Mutations at the interface of a minibinder designed against aspartate 1-decarboxylase

The starting design is an 85-residue helical minibinder that lays its first two helices across a patch of loops, short strands and a helix on bacterial aspartate 1-decarboxylase. Every structure and effect described here is computed, not measured.

Target sequence: MQEFMLKAKLHRATITHAELSYEGSLSIDQELMAAVGLREFERIHIYNINNGERFETYAIKAPGGSGTVGLNGAAARKGMVGDLIIIVSYCLVDAADLANYRPQIALLGSNNRIKEMIAG

Starting design: GKEREDLSEEEREEEEEEEEREMEEAMMRTMEKYMEYFKKHPDDEELREELISIFSDKEKRFEANGEGYEILELFKRYLRILKKR

The predicted pose of the binder on its target:
């Protein structure tokens, strides 16, 4: 039996770019993705703290160290540069593995630098 | 990688101010691009309402803080255009 579990979370990411005329996705600094185990093209859920919008999209890599978190296409209709968002992904975990299961959670600070990794 | 915690208090404050300025510039460029996109889709009422909501939220935030005078004026100008009938 598998349980549907939080896999990755980037908490309080600041939107740095937004482009309406591009195909829908969320661009994410690949170092941030690596820190929480997000993969390119992985399905992600976005919760906009500033306006309460919620939507789903997929992650694409942006240059490491750039601090980039970019709204592309339809996602850009759900926010603006400067908004704070929560980026999450979920996965299936075998019930037998739950005792040691830990999601990867990062709290972001200024310029989308990792302020703290939260031990799950 | 060098940790930013090695910076002096004055250096951290200056860096934060520059980052904030860069964010405002990026926001202003984004607003201009949104308006350019809207002008190419003037009959999209849903887009118009979405942009009004986005810009109004940001305008209120800047007014409450009393900062970003230049970007606040841009929000007001673009909102006037979007709300024109």

Helix 1 of the binder covers the target's Ala18, Leu20 and Val81, helix 2 pairs charges with the target's Arg77 and Asp83, and both meet the target's Met80. Each step mutates the reference, meaning the best design so far, and is compared with it. Mutations are always in the binder.

Step 1 is E19R+L47V+E50D+I54V. Binder Glu19 touches target Asn111, Leu47 and Ile54 rest on target Arg77, and Glu50 forms a salt bridge with that arginine. Think of this set as a predicted downgrade to binding. Arg19 and Asp50 preserve the old contacts, but Val47 only grazes Arg77 and Val54 leaves it for target Gly79. The shorter side chains probably cover the arginine less well.

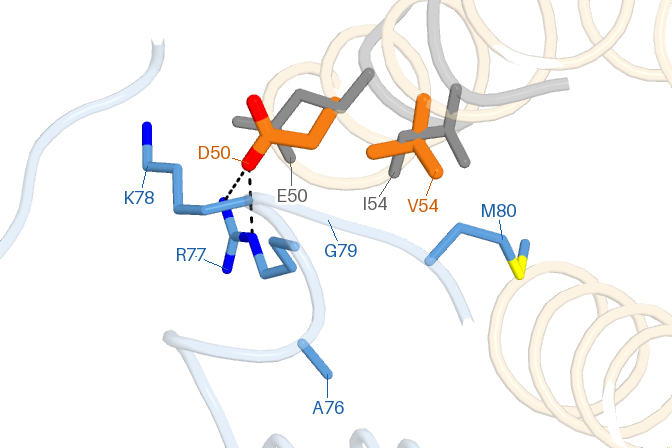
I54V and E50D beside target Arg77, Gly79 and Met80, with old side chains gray, new ones orange and target residues blue. Only one of the repeated predictions is pictured each time, with dashes for its possible hydrogen bonds; the discussion ignores those that don't recur across predictions.

Step 2 is D44P+F55L+K58H. Binder Asp44 pairs with target Arg77, Phe55 and Lys58 lie against target Met80, and Lys58 also pairs with target Asp83. The variant shows a large loss of predicted affinity. It cannot be placed reliably on the target, perhaps because two salt bridges are removed at once.

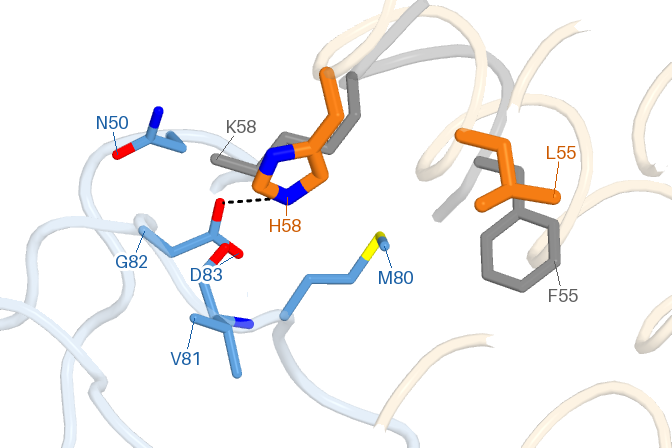
K58H and F55L near target Met80, Gly82 and Asp83.

Step 3 is Y34M+L47I+E50R+F55Y. Binder Tyr34 touches target Ala18 and Leu20 and hydrogen-bonds to the backbone of target Ala76, while Leu47, Glu50 and Phe55 flank target Arg77 and Met80. The predicted outcome is a large loss of binding. No dependable pose emerges. Methionine cannot replace the tyrosine's hydrogen bond, and binder Arg50 would face a like charge.

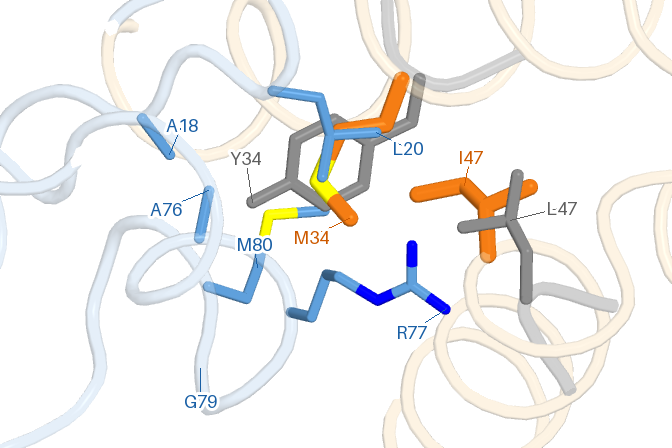
Y34M and L47I laid onto the reference pose, near target Leu20, Ala76 and Arg77.

Step 4 is E19Q+T30I+Y34H+D57S. Binder Glu19 touches target Asn111, Thr30 sits on target Ala18, Met80 and Val81, Tyr34 bonds to target Ala76, and Asp57 lies near the like charge of target Asp83. Computed against the reference, the result is negative for binding. Gln19 and Ile30 keep the same neighbors, and Ser57 brushes target Asn51. Binder His34 no longer reaches the Ala76 backbone, which may outweigh any relief of charge repulsion.

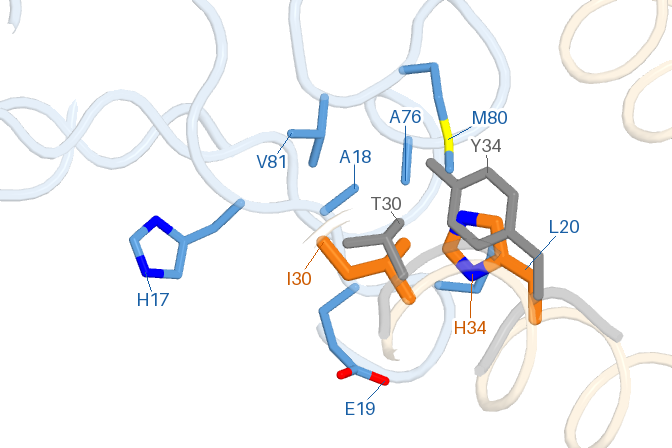
Y34H and T30I near target Ala18, Leu20, Ala76 and Val81.

Step 5 is Y34V+Y37W+E46Y+R61W. Binder Tyr34 and Tyr37 share target Leu20, Arg61 touches target Asn50, and Glu46 has no lasting contact. Think of these mutations as a large predicted downgrade. The model finds no trustworthy placement. Valine lacks the reach and hydroxyl of Tyr34, and the added aromatic bulk may fit poorly.

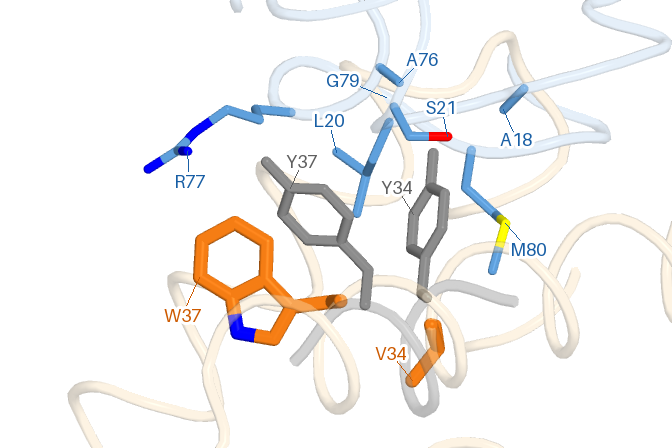
Y34V and Y37W laid onto the reference pose, near target Leu20, Ser21 and Ala76.

Step 6 is E19D+T30D+Y34R+S53H. Binder Glu19 touches target Asn111, Thr30 and Tyr34 cover the surface around target Ala18, with Tyr34 bonded to target Ala76, and Ser53 makes no steady contact. The variant gains predicted affinity and becomes the reference. Binder Asp30 hydrogen-bonds to the backbone of target Val81, Arg34 to the backbones of target Ala76 and Gly79, and His53 to target Glu53. Binder Lys58 adds a bond to the target Gly82 backbone, while Asp19 only skims Asn111. The exposed backbone of this loop appears to suit polar partners, although no single mutation can be credited.

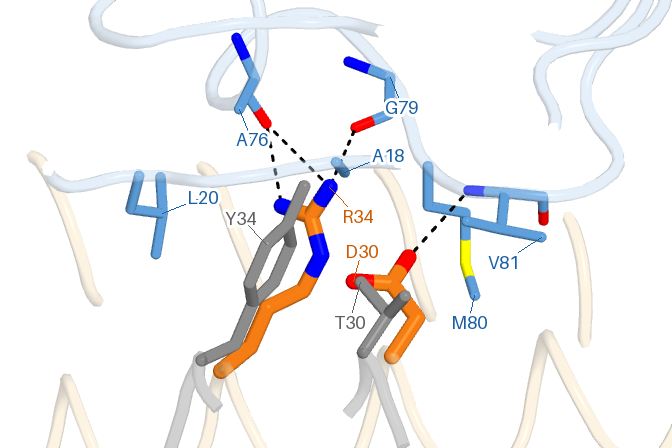
Y34R and T30D near target Ala76, Gly79, Met80 and Val81.

Step 7 is D19G+R34Y+Y37R. Binder Asp19 skims target Asn111, Arg34 bonds to target Ala76 and Gly79, and Tyr37 rests on target Leu20. The computed outcome is a large loss of binding, with no reliable pose. Tyrosine served at position 34 in the starting design, but it cannot donate as many hydrogen bonds as arginine, and here the ring covering Leu20 is also gone.

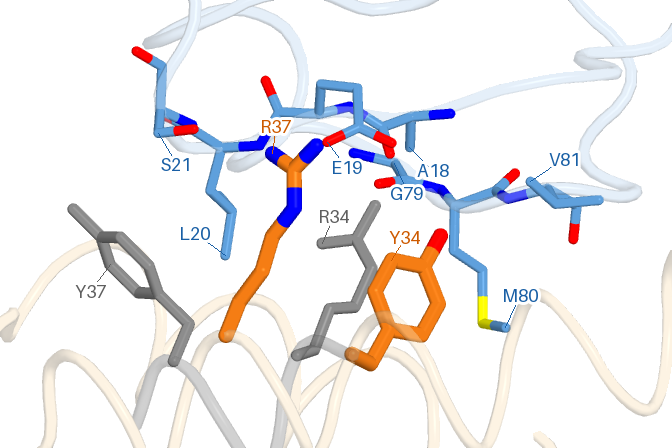
R34Y and Y37R laid onto the reference pose, near target Leu20, Ser21 and Gly79.

Step 8 is M27I+I54L+D57A. Binder Met27 spans target Met80 through Gly82, Ile54 sits on target Gly79 and Met80, and Asp57 touches target Asn51. Computed against the reference, the result is positive for binding, and all three mutations are carried forward. Ile27 keeps target Val81 and Gly82, Leu54 moves onto target Lys78 and Gly79, and Ala57 stays on Asn51. Several packing contacts disappear, so the contacts alone do not explain the gain. Removing an acid near target Asp83 may help, as may the preference of leucine and alanine for helices.

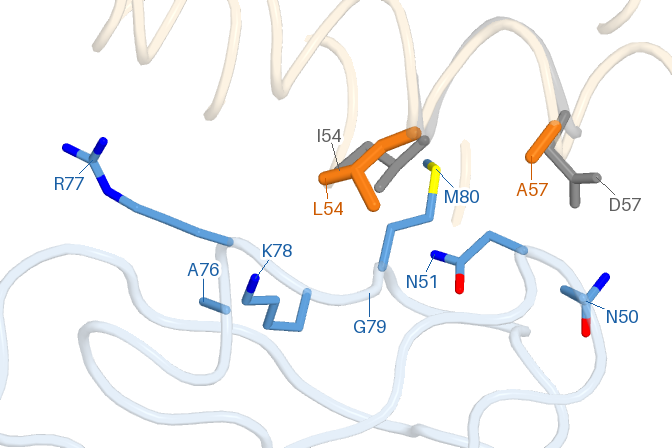
I54L and D57A near target Asn51, Lys78, Gly79 and Met80.

Step 9 is D30W+Y37E+H53K+F55L. Binder Asp30 and His53 hydrogen-bond to target Val81 and Glu53, respectively, while Tyr37 and Phe55 cover target Leu20 and Met80. Think of this combination as a large downgrade to predicted binding. Its position on the target is unresolved. Tryptophan cannot accept the bond that Asp30 does, and glutamate is a poor partner for leucine.

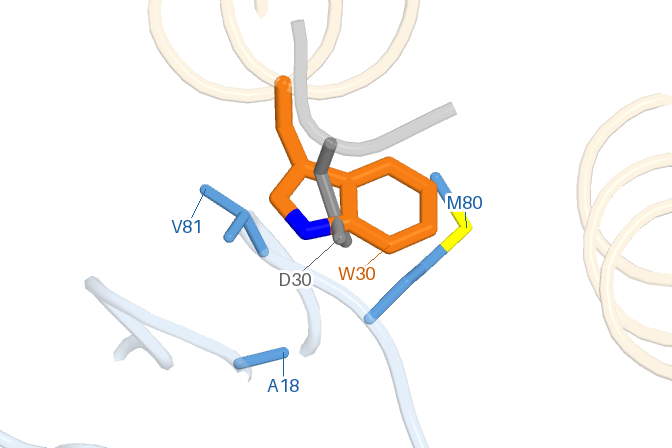
D30W near target Ala18, Met80 and Val81.

Step 10 is A26L+R34N+Y37L+K58A. Binder Ala26 grazes target Val81, Tyr37 covers target Leu20, and Arg34 and Lys58 bond to the target backbone on either side of Met80. Predicted affinity falls sharply. The binder adopts another pose, with Asn34 bonded to the backbone of target Glu23, Leu37 on target Tyr22 and Ala58 on target Phe41. Shortening both long basic side chains probably releases the original site.

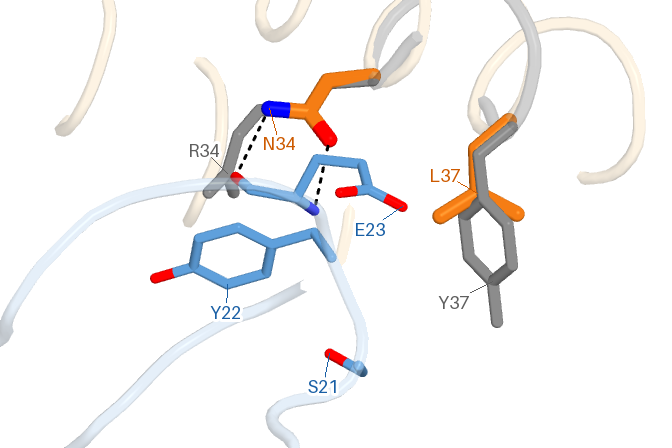
R34N and Y37L near target Ser21, Tyr22 and Glu23, with the reference laid onto the variant's pose.

Step 11 is D30K+Y37W+E50M+F55W. Binder Asp30 bonds to target Val81, Glu50 pairs with target Arg77, and Tyr37 and Phe55 touch target Leu20 and Met80. The modelled outcome is a large loss of binding, and no pose is convincing. Losing both acids is a plausible cause, though the larger rings may also crowd the interface.

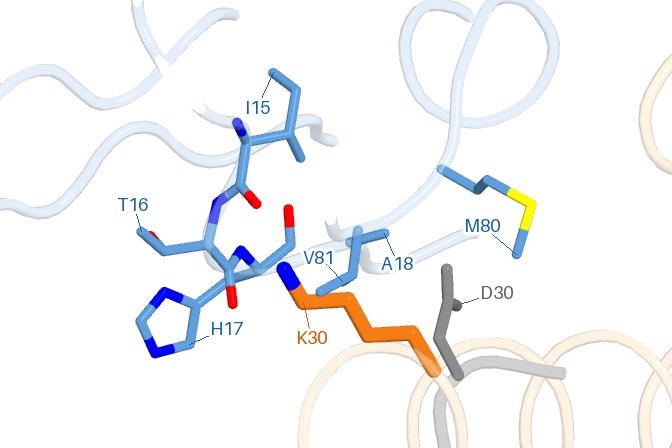
D30K laid onto the reference pose, near target Ala18, Met80 and Val81.

Step 12 is L47H+E50G+K58R. Binder Leu47 grazes target Arg77, Glu50 pairs with it, and Lys58 engages target Met80, Gly82 and Asp83. Computed against the reference, the result is strongly negative for binding. All three new residues make only glancing contacts, and both salt bridges vanish. Arg58 keeps the charge but merely brushes target Asn51. Glycine may also loosen helix 2.

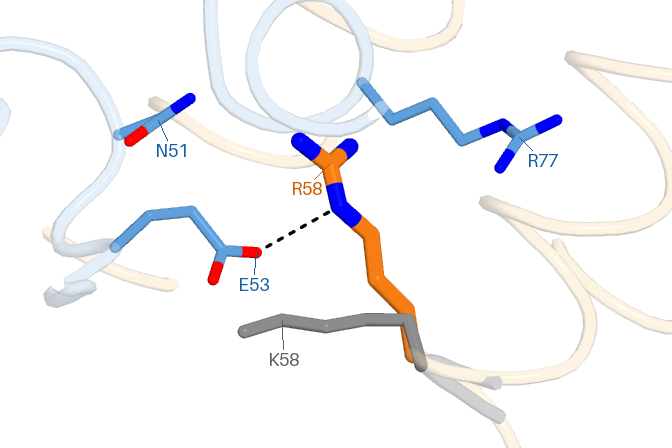
K58R near target Asn51, Glu53 and Arg77, with the reference laid onto the variant's pose.

Step 13 is E5D+L47K+K58Y. Binder Glu5 has no regular target partner, Leu47 lies at the edge of target Arg77, and Lys58 pairs with target Asp83. Think of this set as a steep predicted downgrade. No reliable complex results, possibly because a positive charge is removed from beside Asp83 and another is placed beside Arg77.

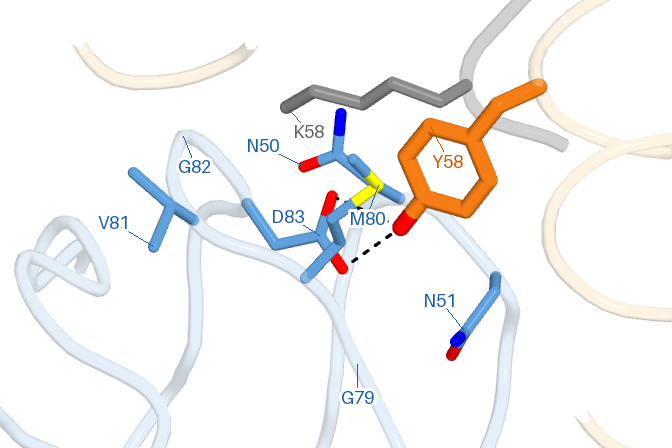
K58Y near target Met80, Gly82 and Asp83.

Step 14 is Y37M+L54Q+K58Y. Binder Tyr37 covers target Leu20, Leu54 covers target Lys78 and Gly79, and Lys58 bonds to target Gly82 and Asp83. The variant loses much predicted affinity. Met37 stays on Leu20, Gln54 shifts to target Met80, and Tyr58 hydrogen-bonds to target Val81 and Asp83. These bonds apparently do not compensate for losing the salt bridge and the contacts of binder His53 and Ala57.

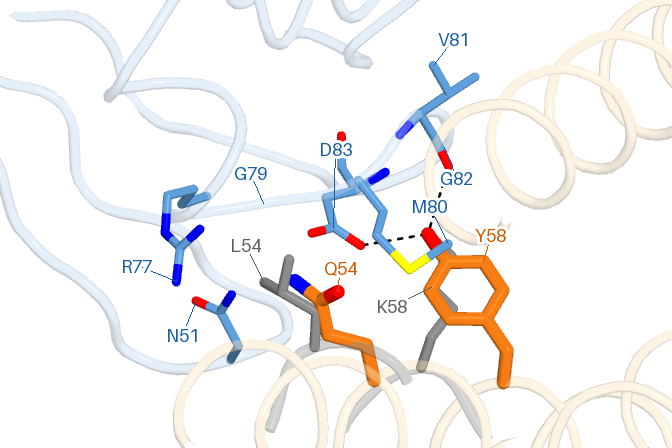
K58Y and L54Q near target Gly79, Met80, Val81 and Asp83.

Step 15 is E20Q+M31I+L47F. Binder Glu20 has no steady contact, and Met31 and Leu47 only graze target Met80 and Arg77. The predicted outcome is no real change in binding, so the reference stays. Phe47 reaches target Leu20 and binder Phe75 meets target Met80, while binder Lys58 packs less against target Gly82. The mutated positions are peripheral, which probably explains the tolerance.

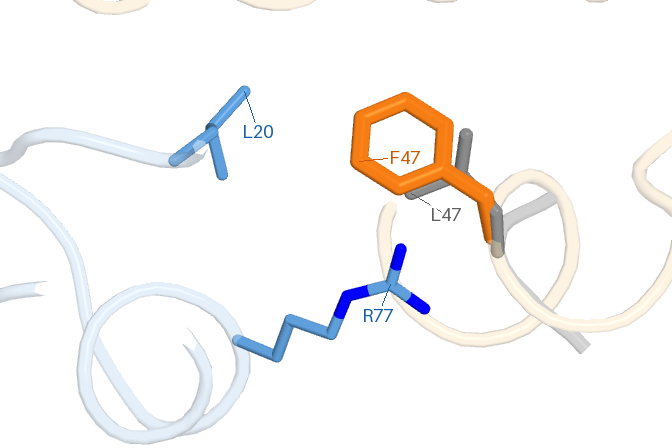
L47F near target Leu20 and Arg77.

Step 16 is I27V+D30L+M31R+E50Y. Binder Ile27 and Asp30 both contact target Val81, Met31 grazes target Met80, and Glu50 pairs with target Arg77. Computed against the reference, the result is heavily negative for binding. The placement is uncertain, plausibly because leucine and tyrosine cannot supply the backbone bond and salt bridge of the two acids.

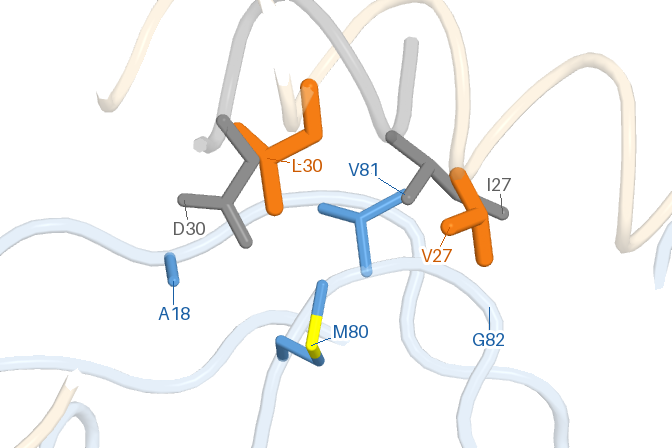
D30L and I27V near target Met80, Val81 and Gly82.

Step 17 is D30L+R34Y+E50N. Binder Asp30 and Arg34 hold the backbone of target Val81, Ala76 and Gly79, and Glu50 holds target Arg77. Think of these mutations as a large downgrade in predicted binding. The binder slides, bringing Leu30 onto target Arg77 through Gly79 and Tyr34 into hydrogen bonds with target Met80 and Asp83, while binder Asn50 makes only slight contacts. The replaced residues likely help fix the alignment of the helices on the loop.

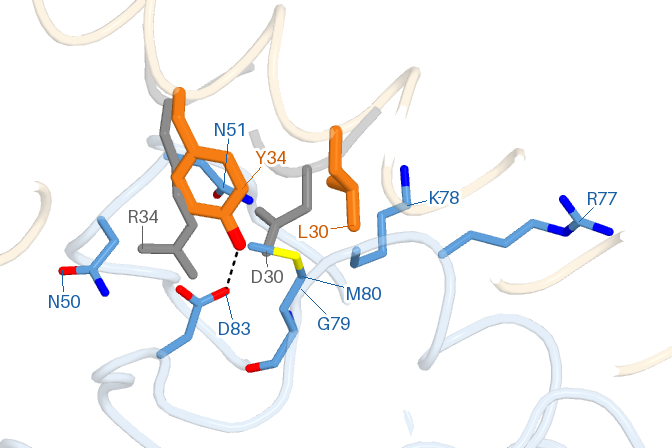
R34Y and D30L near target Arg77, Gly79, Met80 and Asp83, with the reference laid onto the variant's pose.

Step 18 is K58A+R61T+A64K+I71L. Binder Lys58 engages target Gly82 and Asp83, Arg61 touches target Asn50, and Ala64 and Ile71 have no steady target contact. Predicted affinity drops steeply. The binder takes a different pose, with Ala58 and Thr61 on target Phe41. Step 10 shares both K58A and this relocation, suggesting that the lysine helps select the site.

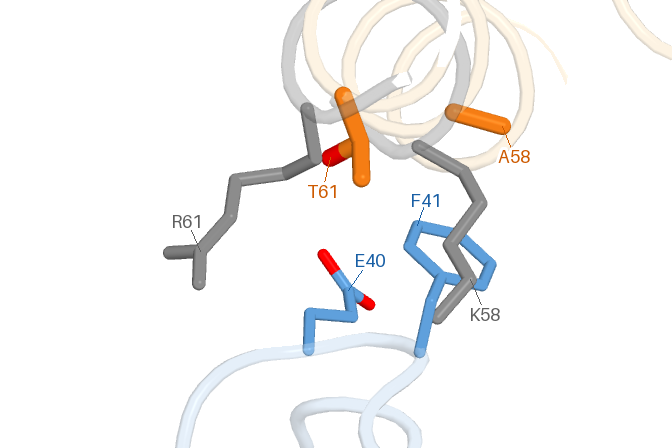
K58A and R61T near target Glu40 and Phe41, with the reference laid onto the variant's pose.

The best design is the one from step 8, carrying E19D+M27I+T30D+Y34R+S53H+I54L+D57A. Its interface is modelled with confidence, and it is predicted to bind better than the starting design.

Final design: GKEREDLSEEEREEEEEEDEREMEEAIMRDMEKRMEYFKKHPDDEELREELIHLFSAKEKRFEANGEGYEILELFKRYLRILKKR

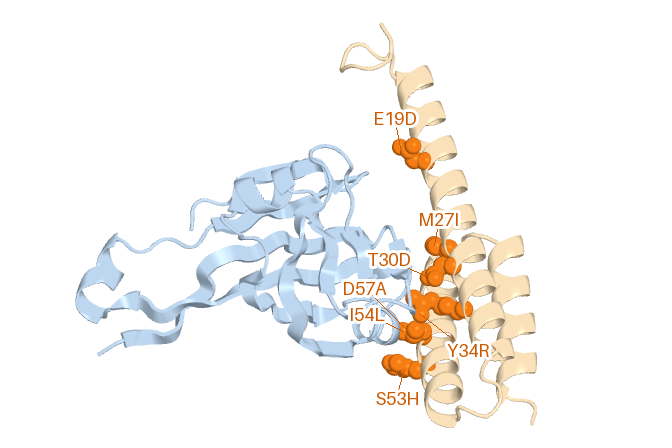
The whole final complex, with the target pale blue, the binder pale orange and the side chains that differ from the start as orange spheres.

The predictions favor a binder that satisfies the target backbone from Ala76 to Gly82 and complements the charges on either side. Because every step combines mutations, the role of each position is an inference. Binder position 30 suits a small acceptor, aspartate, for target Val81, and position 34 a long donor, arginine, for target Ala76 and Gly79. Position 50 favors glutamate opposite target Arg77, position 58 lysine opposite target Gly82 and Asp83, and position 53 histidine for target Glu53. Around this polar core, binder Ile27, Tyr37, Leu54 and Phe55 cover target Val81, Leu20, Gly79 and Met80, respectively, with a small neutral residue at position 57. Binder positions 20, 31 and 47 tolerate some change.

The predictions disfavor bulky or basic replacements for binder Asp30, loss of the acid at position 50, and like charges facing target Arg77 or Asp83. Every variant that replaces binder Tyr37, Phe55 or Lys58 fares far worse, even when the substitute is chemically similar, so these residues are best kept.